The target is a DNA-directed DNA polymerase from Rhizobium, possibly just one domain of it. The site is an exposed strand edge, with the face of a sheet on one side and a helix on the other.

Target sequence: MAELRGIPCIEIQDVEPTRKGMAVTRSAGSPMTSLAFLQQAITAHATMAAEKLRRHGLVASHMTVFFHTNVFNNTPRDSSSRTAKLSPPSNSTMALVQTALRCAQKAWKGNRERNGFAYTKAGVMLDDLVPEELAPVDLFAHEQAKSA

The starting design is a 65-residue minibinder: DEYNIFDFEPSGKGRKVAQEHVMEASDRIDKVKATPKSKKEKQKEINKILKEFQKEYREELKKLQ

Folding the sequences together gives this model.
């Protein structure tokens, strides 16, 4: 016996509810020096994340958009993020993209299209993932709630 | 392909920790992608980084408890 856990039982390998959160990131090929460039990248990330949710039959309740400059050079540094709730929880590309774009805008420092930072990486994180069949109904239901 | 995709345990208090670890792991993965190695060798290194991400994230999350 002599186990760390005091129970000589099997380990829960990689099956736990590990899909409670996910993130999609990518480094920019060129620095994102404007809100529009950041939002283009974020659109792609949110689109990929939505497709992944649909493949796994999941919906997300929270989204975080985050982006940062690189580590060292003689340019200004920044690291920004914004979290929003998806109400209702969703796996829709349109819903995720719209939410991600608003998060990016709200996290953007300053009120101009360019804010003096050159961001090199951005990501979209989704969490509070639940099976789609357990998700609350849309407020203006397309008659999806209980029956097709 | 160009996207780095991460799966992780529940968020809540861990949301900021998750995003920080995702960004750090993403940087490490991008460095591997830039090396002149075979696709198979890169994928092995990327999988190792993803496992380390899971371990490091879980350790940091415990410290928030």
């Amino acid at each position: 016996m002599a186990e760390l856990r005091g129970i000589p039982c099997i380990e829960i390998q990689d099956v736990e509810p590990t899909r409670k959160g996910m993130a999609v990131t990518r480094s920019a090929g060129s620095p994102m020096t404007s809100l529009a460039f950041l939002q283009q990248a974020i659109t792609a990330h949110a689109t990929m994340a939505a497709e992944k949710l649909r493949r796994h039959g999941l919906v997300a309740s929270h989204m975080t958009v985050f982006f940062h400059t690189n580590v060292f050079n003689n340019t200004p540094r920044d690291s920004s993020s914004r979290t929003a709730k998806l109400s209702p929880p969703s796996n829709s590309t349109m819903a995720l993209v719209q939410t991600a774009l608003r998060c990016a805008q709200k996290a953007w420092k300053g009120n101009r299209e360019r804010n003096g930072f050159a961001y090199t990486k951005a990501g979209v994180m989704l969490d509070d993932l639940v099976p789609e069949e357990l998700a609350p109904v849309d407020l203006f239901a397309h008659e999806q709630a209980k029956s097709a | 392909d160009e996207y780095n995709i991460f799966d992780f345990e529940p968020s809540g208090k861990g949301r900021k920790v998750a995003q920080e670890h995702v960004m750090e792991a993403s940087d490490r993965i991008d460095k591997v992608k830039a090396t002149p190695k075979s696709k198979k060798e890169k994928q092995k290194e990327i999988n190792k980084i993803l496992k380390e991400f899971q371990k490091e994230y879980r350790e940091e999350l415990k410290k928030l408890q």

Every structure and binding effect here is computed, and none is measured.

At the start, the binder's N4, F6 and F8 pair through their backbones with the target's T25, A23 and G21. Binder Y3 and I5 reach the target helix that carries H45, M48 and K52. The binder's first helix lies across the sheet, with salt bridges from its R15 to the target's D127 and D128, and from its D27 and D30 to the target's K121. All mutations are in the binder, each made on the best design so far.

With Y3F, predicted binding stays level. The tyrosine, in the loop before the binder's strand, packs against the target's V24, R26, H45 and M48. Without its hydroxyl the pose shifts, and F3 instead pairs its backbone with target A23. Binder D1 takes over from N4 in pairing with target T25, and binder E2 trades target R26 for K52. This looks like a slip in strand register, so it says little about which ring suits the original spot. The starting design stays.

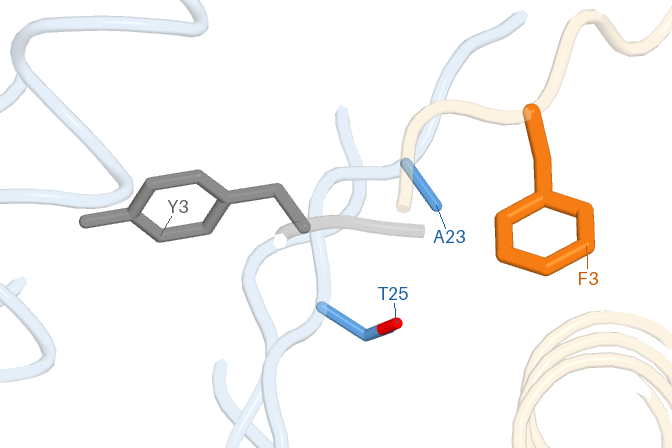
Y3F near target A23 and T25, with the old binder laid onto the new pose, the old side chain gray, the new one orange and target residues blue. Throughout, dashed lines are the polar contacts of just the one model drawn; the discussion ignores those that don't recur across predictions.

V22A appears highly detrimental to predicted binding. The valine, in the binder's first helix, rests on target A23, whereas alanine makes no lasting contact. The salt bridge from binder D7 to target K52 also goes. Valine probably fills a small space where the helix meets the paired strands, so the mutation is dropped.

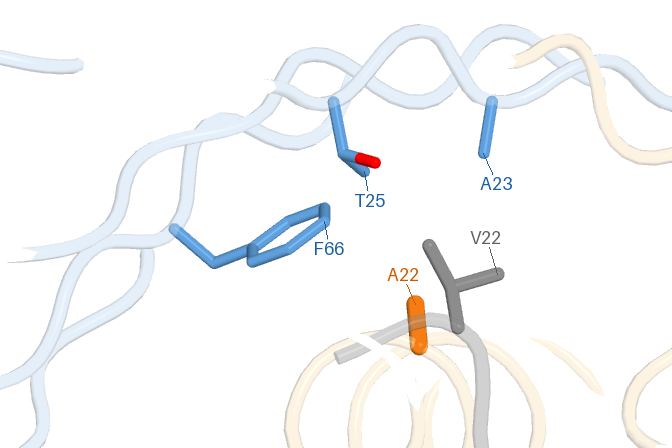
V22A with target A23, T25 and F66.

Consider S11P. Relative to the best design so far, predicted affinity is raised. Both residues pack against target D127 from the loop between the binder's strand and helix, and elsewhere D1 merely replaces E2 as the partner of target R26. The contacts don't explain the gain, though proline restricts the backbone and may hold the loop in a useful shape. S11P is carried forward.

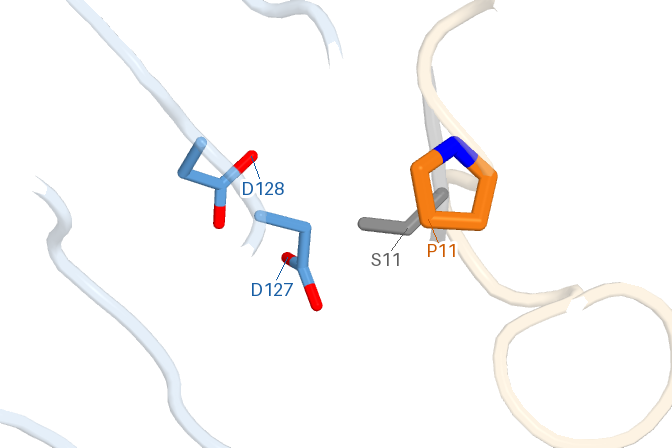
S11P with target D127 and D128.

The thing to know about V22Y is that it greatly weakens the predicted interaction. Valine's contact with target A23 gives way to a complex that can't be placed reliably, so there are no new contacts to read. The ring is presumably too big for the space. With both a smaller and a larger residue faring badly, a close fit seems to matter, and valine stays.

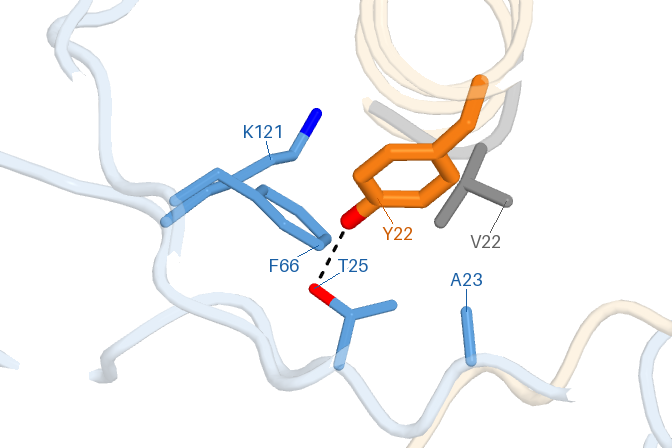
V22Y with target A23, T25, F66 and K121.

Compared with the best design so far, the binder carrying F6Y shows a loss of predicted affinity. This strand residue keeps its backbone pairing and packing with target A23, and adds packing and a hydrogen bond to target T25. Binder D1 loses its salt bridge to target R26. An added hydrogen bond isn't automatically a gain, since a polar group has to give up water to make it, and that may be the cost here. F6 stays.

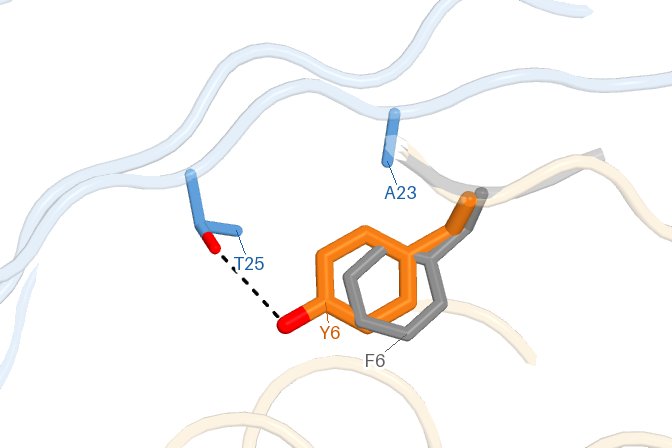
F6Y with target A23 and T25.

The D1E variant is modelled to engage the target about as strongly as the best design so far. Aspartate at the binder's N-terminus packs against target R26 and forms a salt bridge with it, and the longer glutamate keeps just the salt bridge. A flexible chain end can probably accommodate either length. D1 is retained.

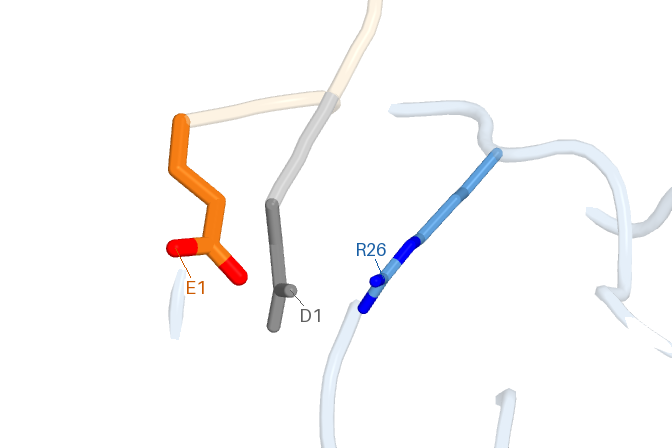
D1E with target R26.

Given A18Y, predicted binding drops sharply. The alanine sits a helical turn before binder V22 and touches target M125. With tyrosine there, no dependable pose emerges. The likely reason is that this face of the helix lies too close to the sheet to admit a ring, and alanine is kept.

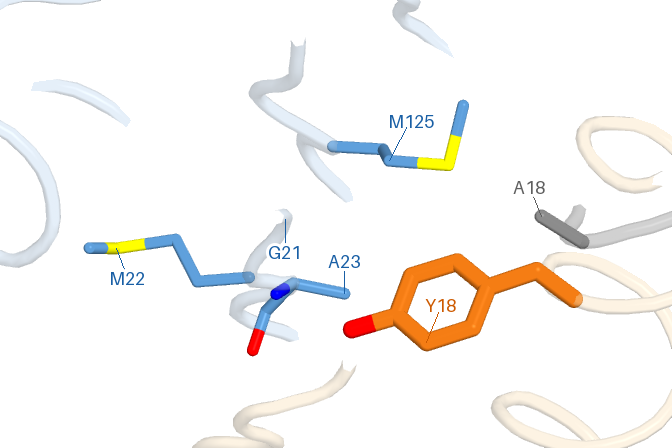
A18Y with target G21, M22, A23 and M125.

Y3F, now on the design containing P11, appears beneficial to predicted binding. This time the ring stays put, keeping the target's V24, R26, H45 and M48 and also reaching A44. Binder F8 picks up target A23, while binder D1 loses its packing and salt bridge with target R26. A largely nonpolar patch plausibly prefers a ring with no hydroxyl to bury. Y3F is carried forward, and it shows that a mutation can fare differently in a different background.

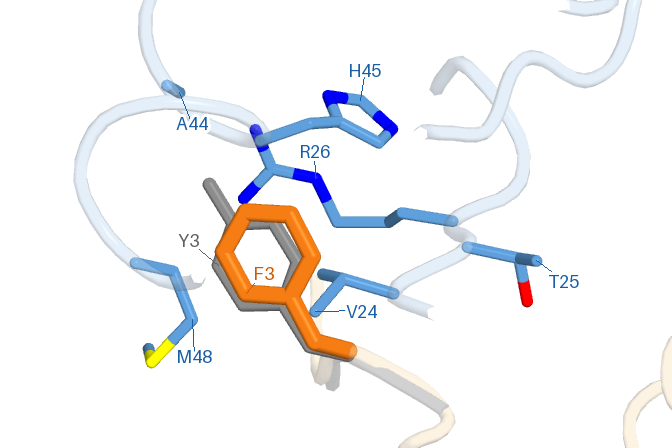
Y3F with target V24, T25, R26, A44, H45 and M48.

Consider D7E, which leaves predicted affinity about where it was. Aspartate on the binder's strand forms a salt bridge with target K52, while glutamate only grazes the target's G21, M22, K52 and H56. That bridge seems to be worth little, as is common for ion pairs open to water. D7 stays.

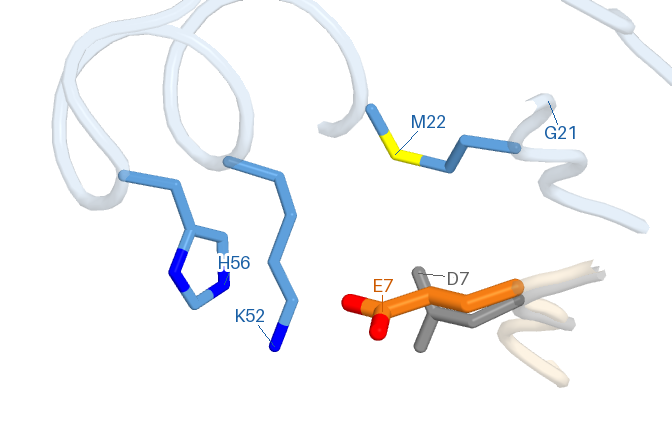
D7E with target G21, M22, K52 and H56.

The thing to know about I5V is that it leaves the predicted interaction essentially alone. Isoleucine packs against target K52, and valine touches both K52 and V24, while binder F8 loses target A23. Both side chains are beta-branched and well suited to a strand, which may be why they are interchangeable. The design keeps I5.

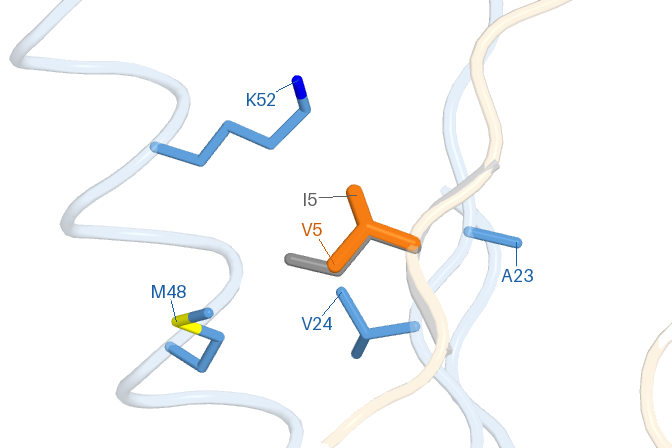
I5V with target A23, V24, M48 and K52.

Against the best design so far, the binder carrying R15S shows a loss of predicted affinity. From the first helix, arginine lays its long side chain against the target's H62, T83 and M125 and forms salt bridges with D127 and D128. Serine hardly reaches M125. Binder K13 picks up target D128 and binder I5 gains target M48, but other contacts go, including binder P11 on target D127. Arginine probably suits this spot by supplying both reach and positive charge, and it stays.

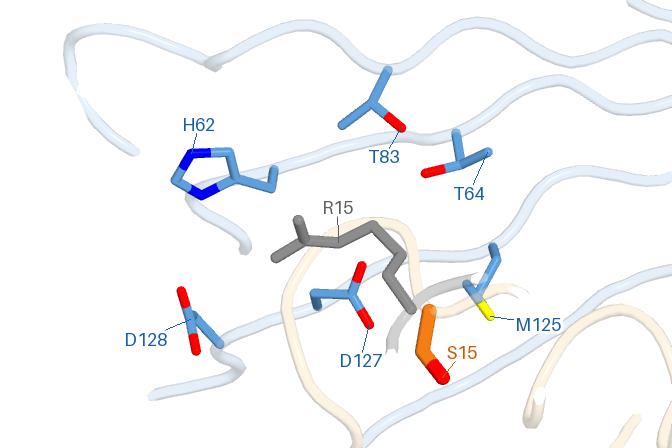
R15S with target H62, T64, T83, M125, D127 and D128.

The P10S variant is predicted to engage the target more strongly than the best design so far. Proline, just past the binder's strand, packs against target R19 and K20. Serine keeps those contacts and adds a backbone hydrogen bond with R19 and a hydrogen bond to target D128. Proline has no backbone NH to donate, so replacing it may let the strand pairing run further. P10S is carried forward.

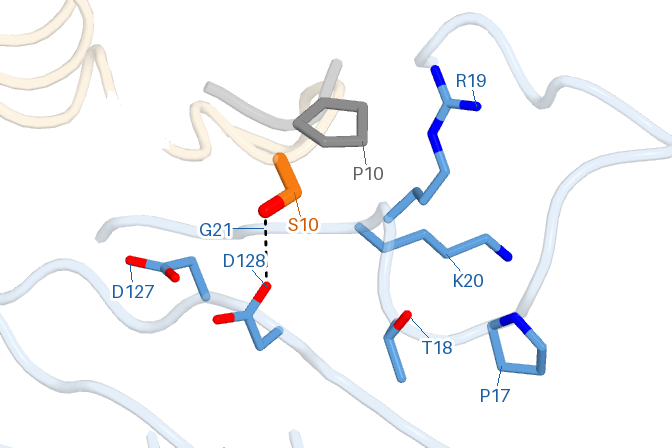
P10S with target P17, T18, R19, K20, G21, D127 and D128.

With F6W, predicted binding drops. Tryptophan keeps the backbone pairing and packing with target A23 and, like tyrosine, adds a hydrogen bond to target T25. Binder F3 gains target V24, but binder I5 loses it, binder V22 comes off target A23, and binder D1 loses a backbone hydrogen bond to target R26. Both larger, more polar rings fare worse, which suggests that they disturb a snug nonpolar fit. Phenylalanine stays.

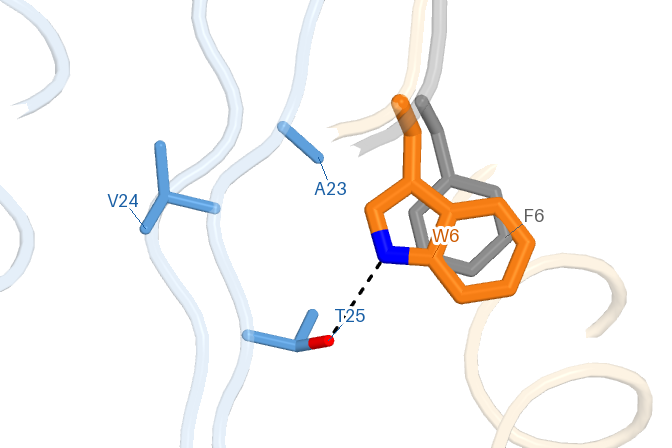
F6W with target A23, V24 and T25.

F8L appears inconsequential for predicted binding. Leucine preserves the backbone pairing with target G21 and the packing on G21 and M22, but lacks phenylalanine's reach to A23 and M125. Binder Q19 also loses its hydrogen bond to target S81. The pairing and some hydrophobic bulk seem to be enough at this end of the strand. With nothing gained, F8 is retained.

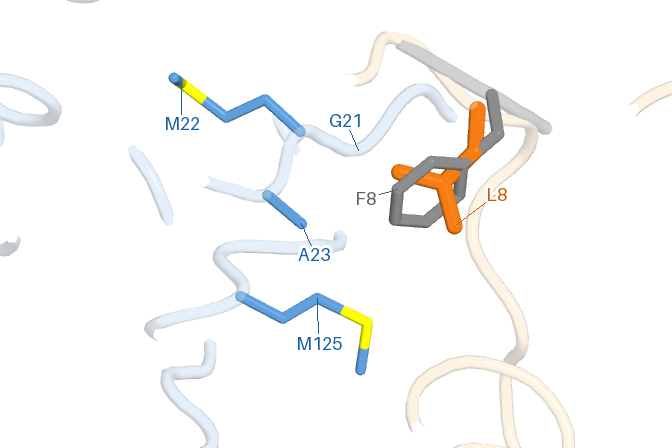
F8L with target G21, M22, A23 and M125.

Consider F3L, for which predicted affinity is lowered. Leucine still meets the target's R26, H45 and M48 and touches V24, but misses A44. Elsewhere the binder's I5, Q19 and S26 lose contacts with the target's V24, S81 and T25, respectively. Tyrosine also missed A44, so phenylalanine may have the best shape of the three for settling against the target helix. It stays.

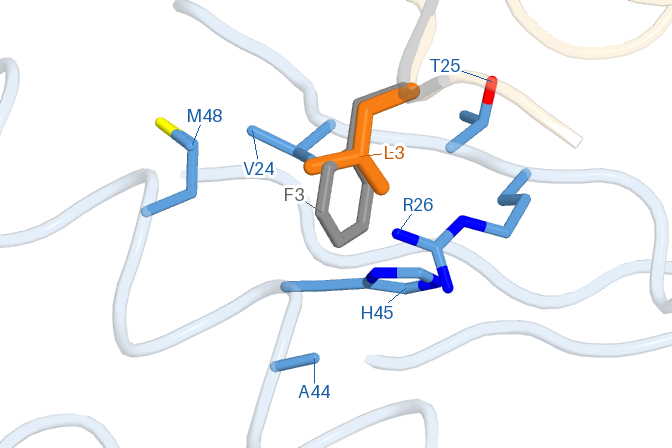
F3L with target V24, T25, R26, A44, H45 and M48.

The thing to know about I5F is that it makes little difference to the predicted interaction. The ring keeps isoleucine's contacts with target V24 and K52 and adds M48. Binder F3 gains target V24, and binder D1 loses its backbone hydrogen bond to target R26. Since valine is tolerated too, this position seems to have room for a range of nonpolar sizes. I5 stays.

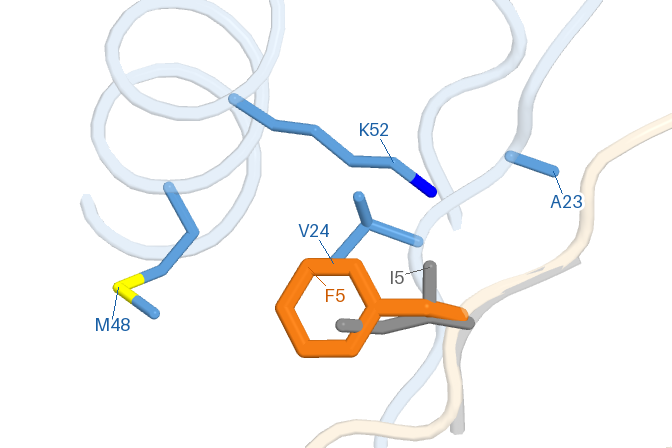
I5F with target A23, V24, M48 and K52.

The best design overall is Y3F+P10S+S11P. It is predicted to bind far better than the starting design, and its interface is modelled with confidence.

Final sequence: DEFNIFDFESPGKGRKVAQEHVMEASDRIDKVKATPKSKKEKQKEINKILKEFQKEYREELKKLQ

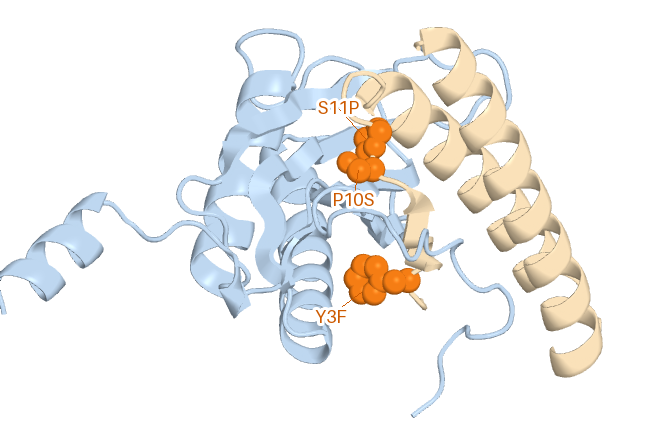
The whole final complex, with the target pale blue, the binder pale orange and the side chains that differ from the start as orange spheres.

For this target, the predictions favor a binder strand that pairs along the target's G21 to T25, followed by a loop with serine at binder position 10 to reach target R19 and D128, and proline at 11. They favor phenylalanine at binder position 3, against target A44, H45 and M48, and again at 6, over target A23. On the binder's helix, they favor alanine at 18 against target M125, valine at 22 against target A23, and arginine at 15 beside target D127 and D128. The binder's Q19, M23, S26, D27 and D30 cover the area around target F66 and K121, but they were never varied, so their importance is untested.

There is more latitude at binder positions 5 and 8, where the nonpolar alternatives tried are tolerated, and at 1 and 7, where either acid serves. The predictions argue against tyrosine at 18 or 22, shrinking the side chains at 15 or 22, leucine at 3, and a larger, more polar ring at 6, even when it adds a hydrogen bond.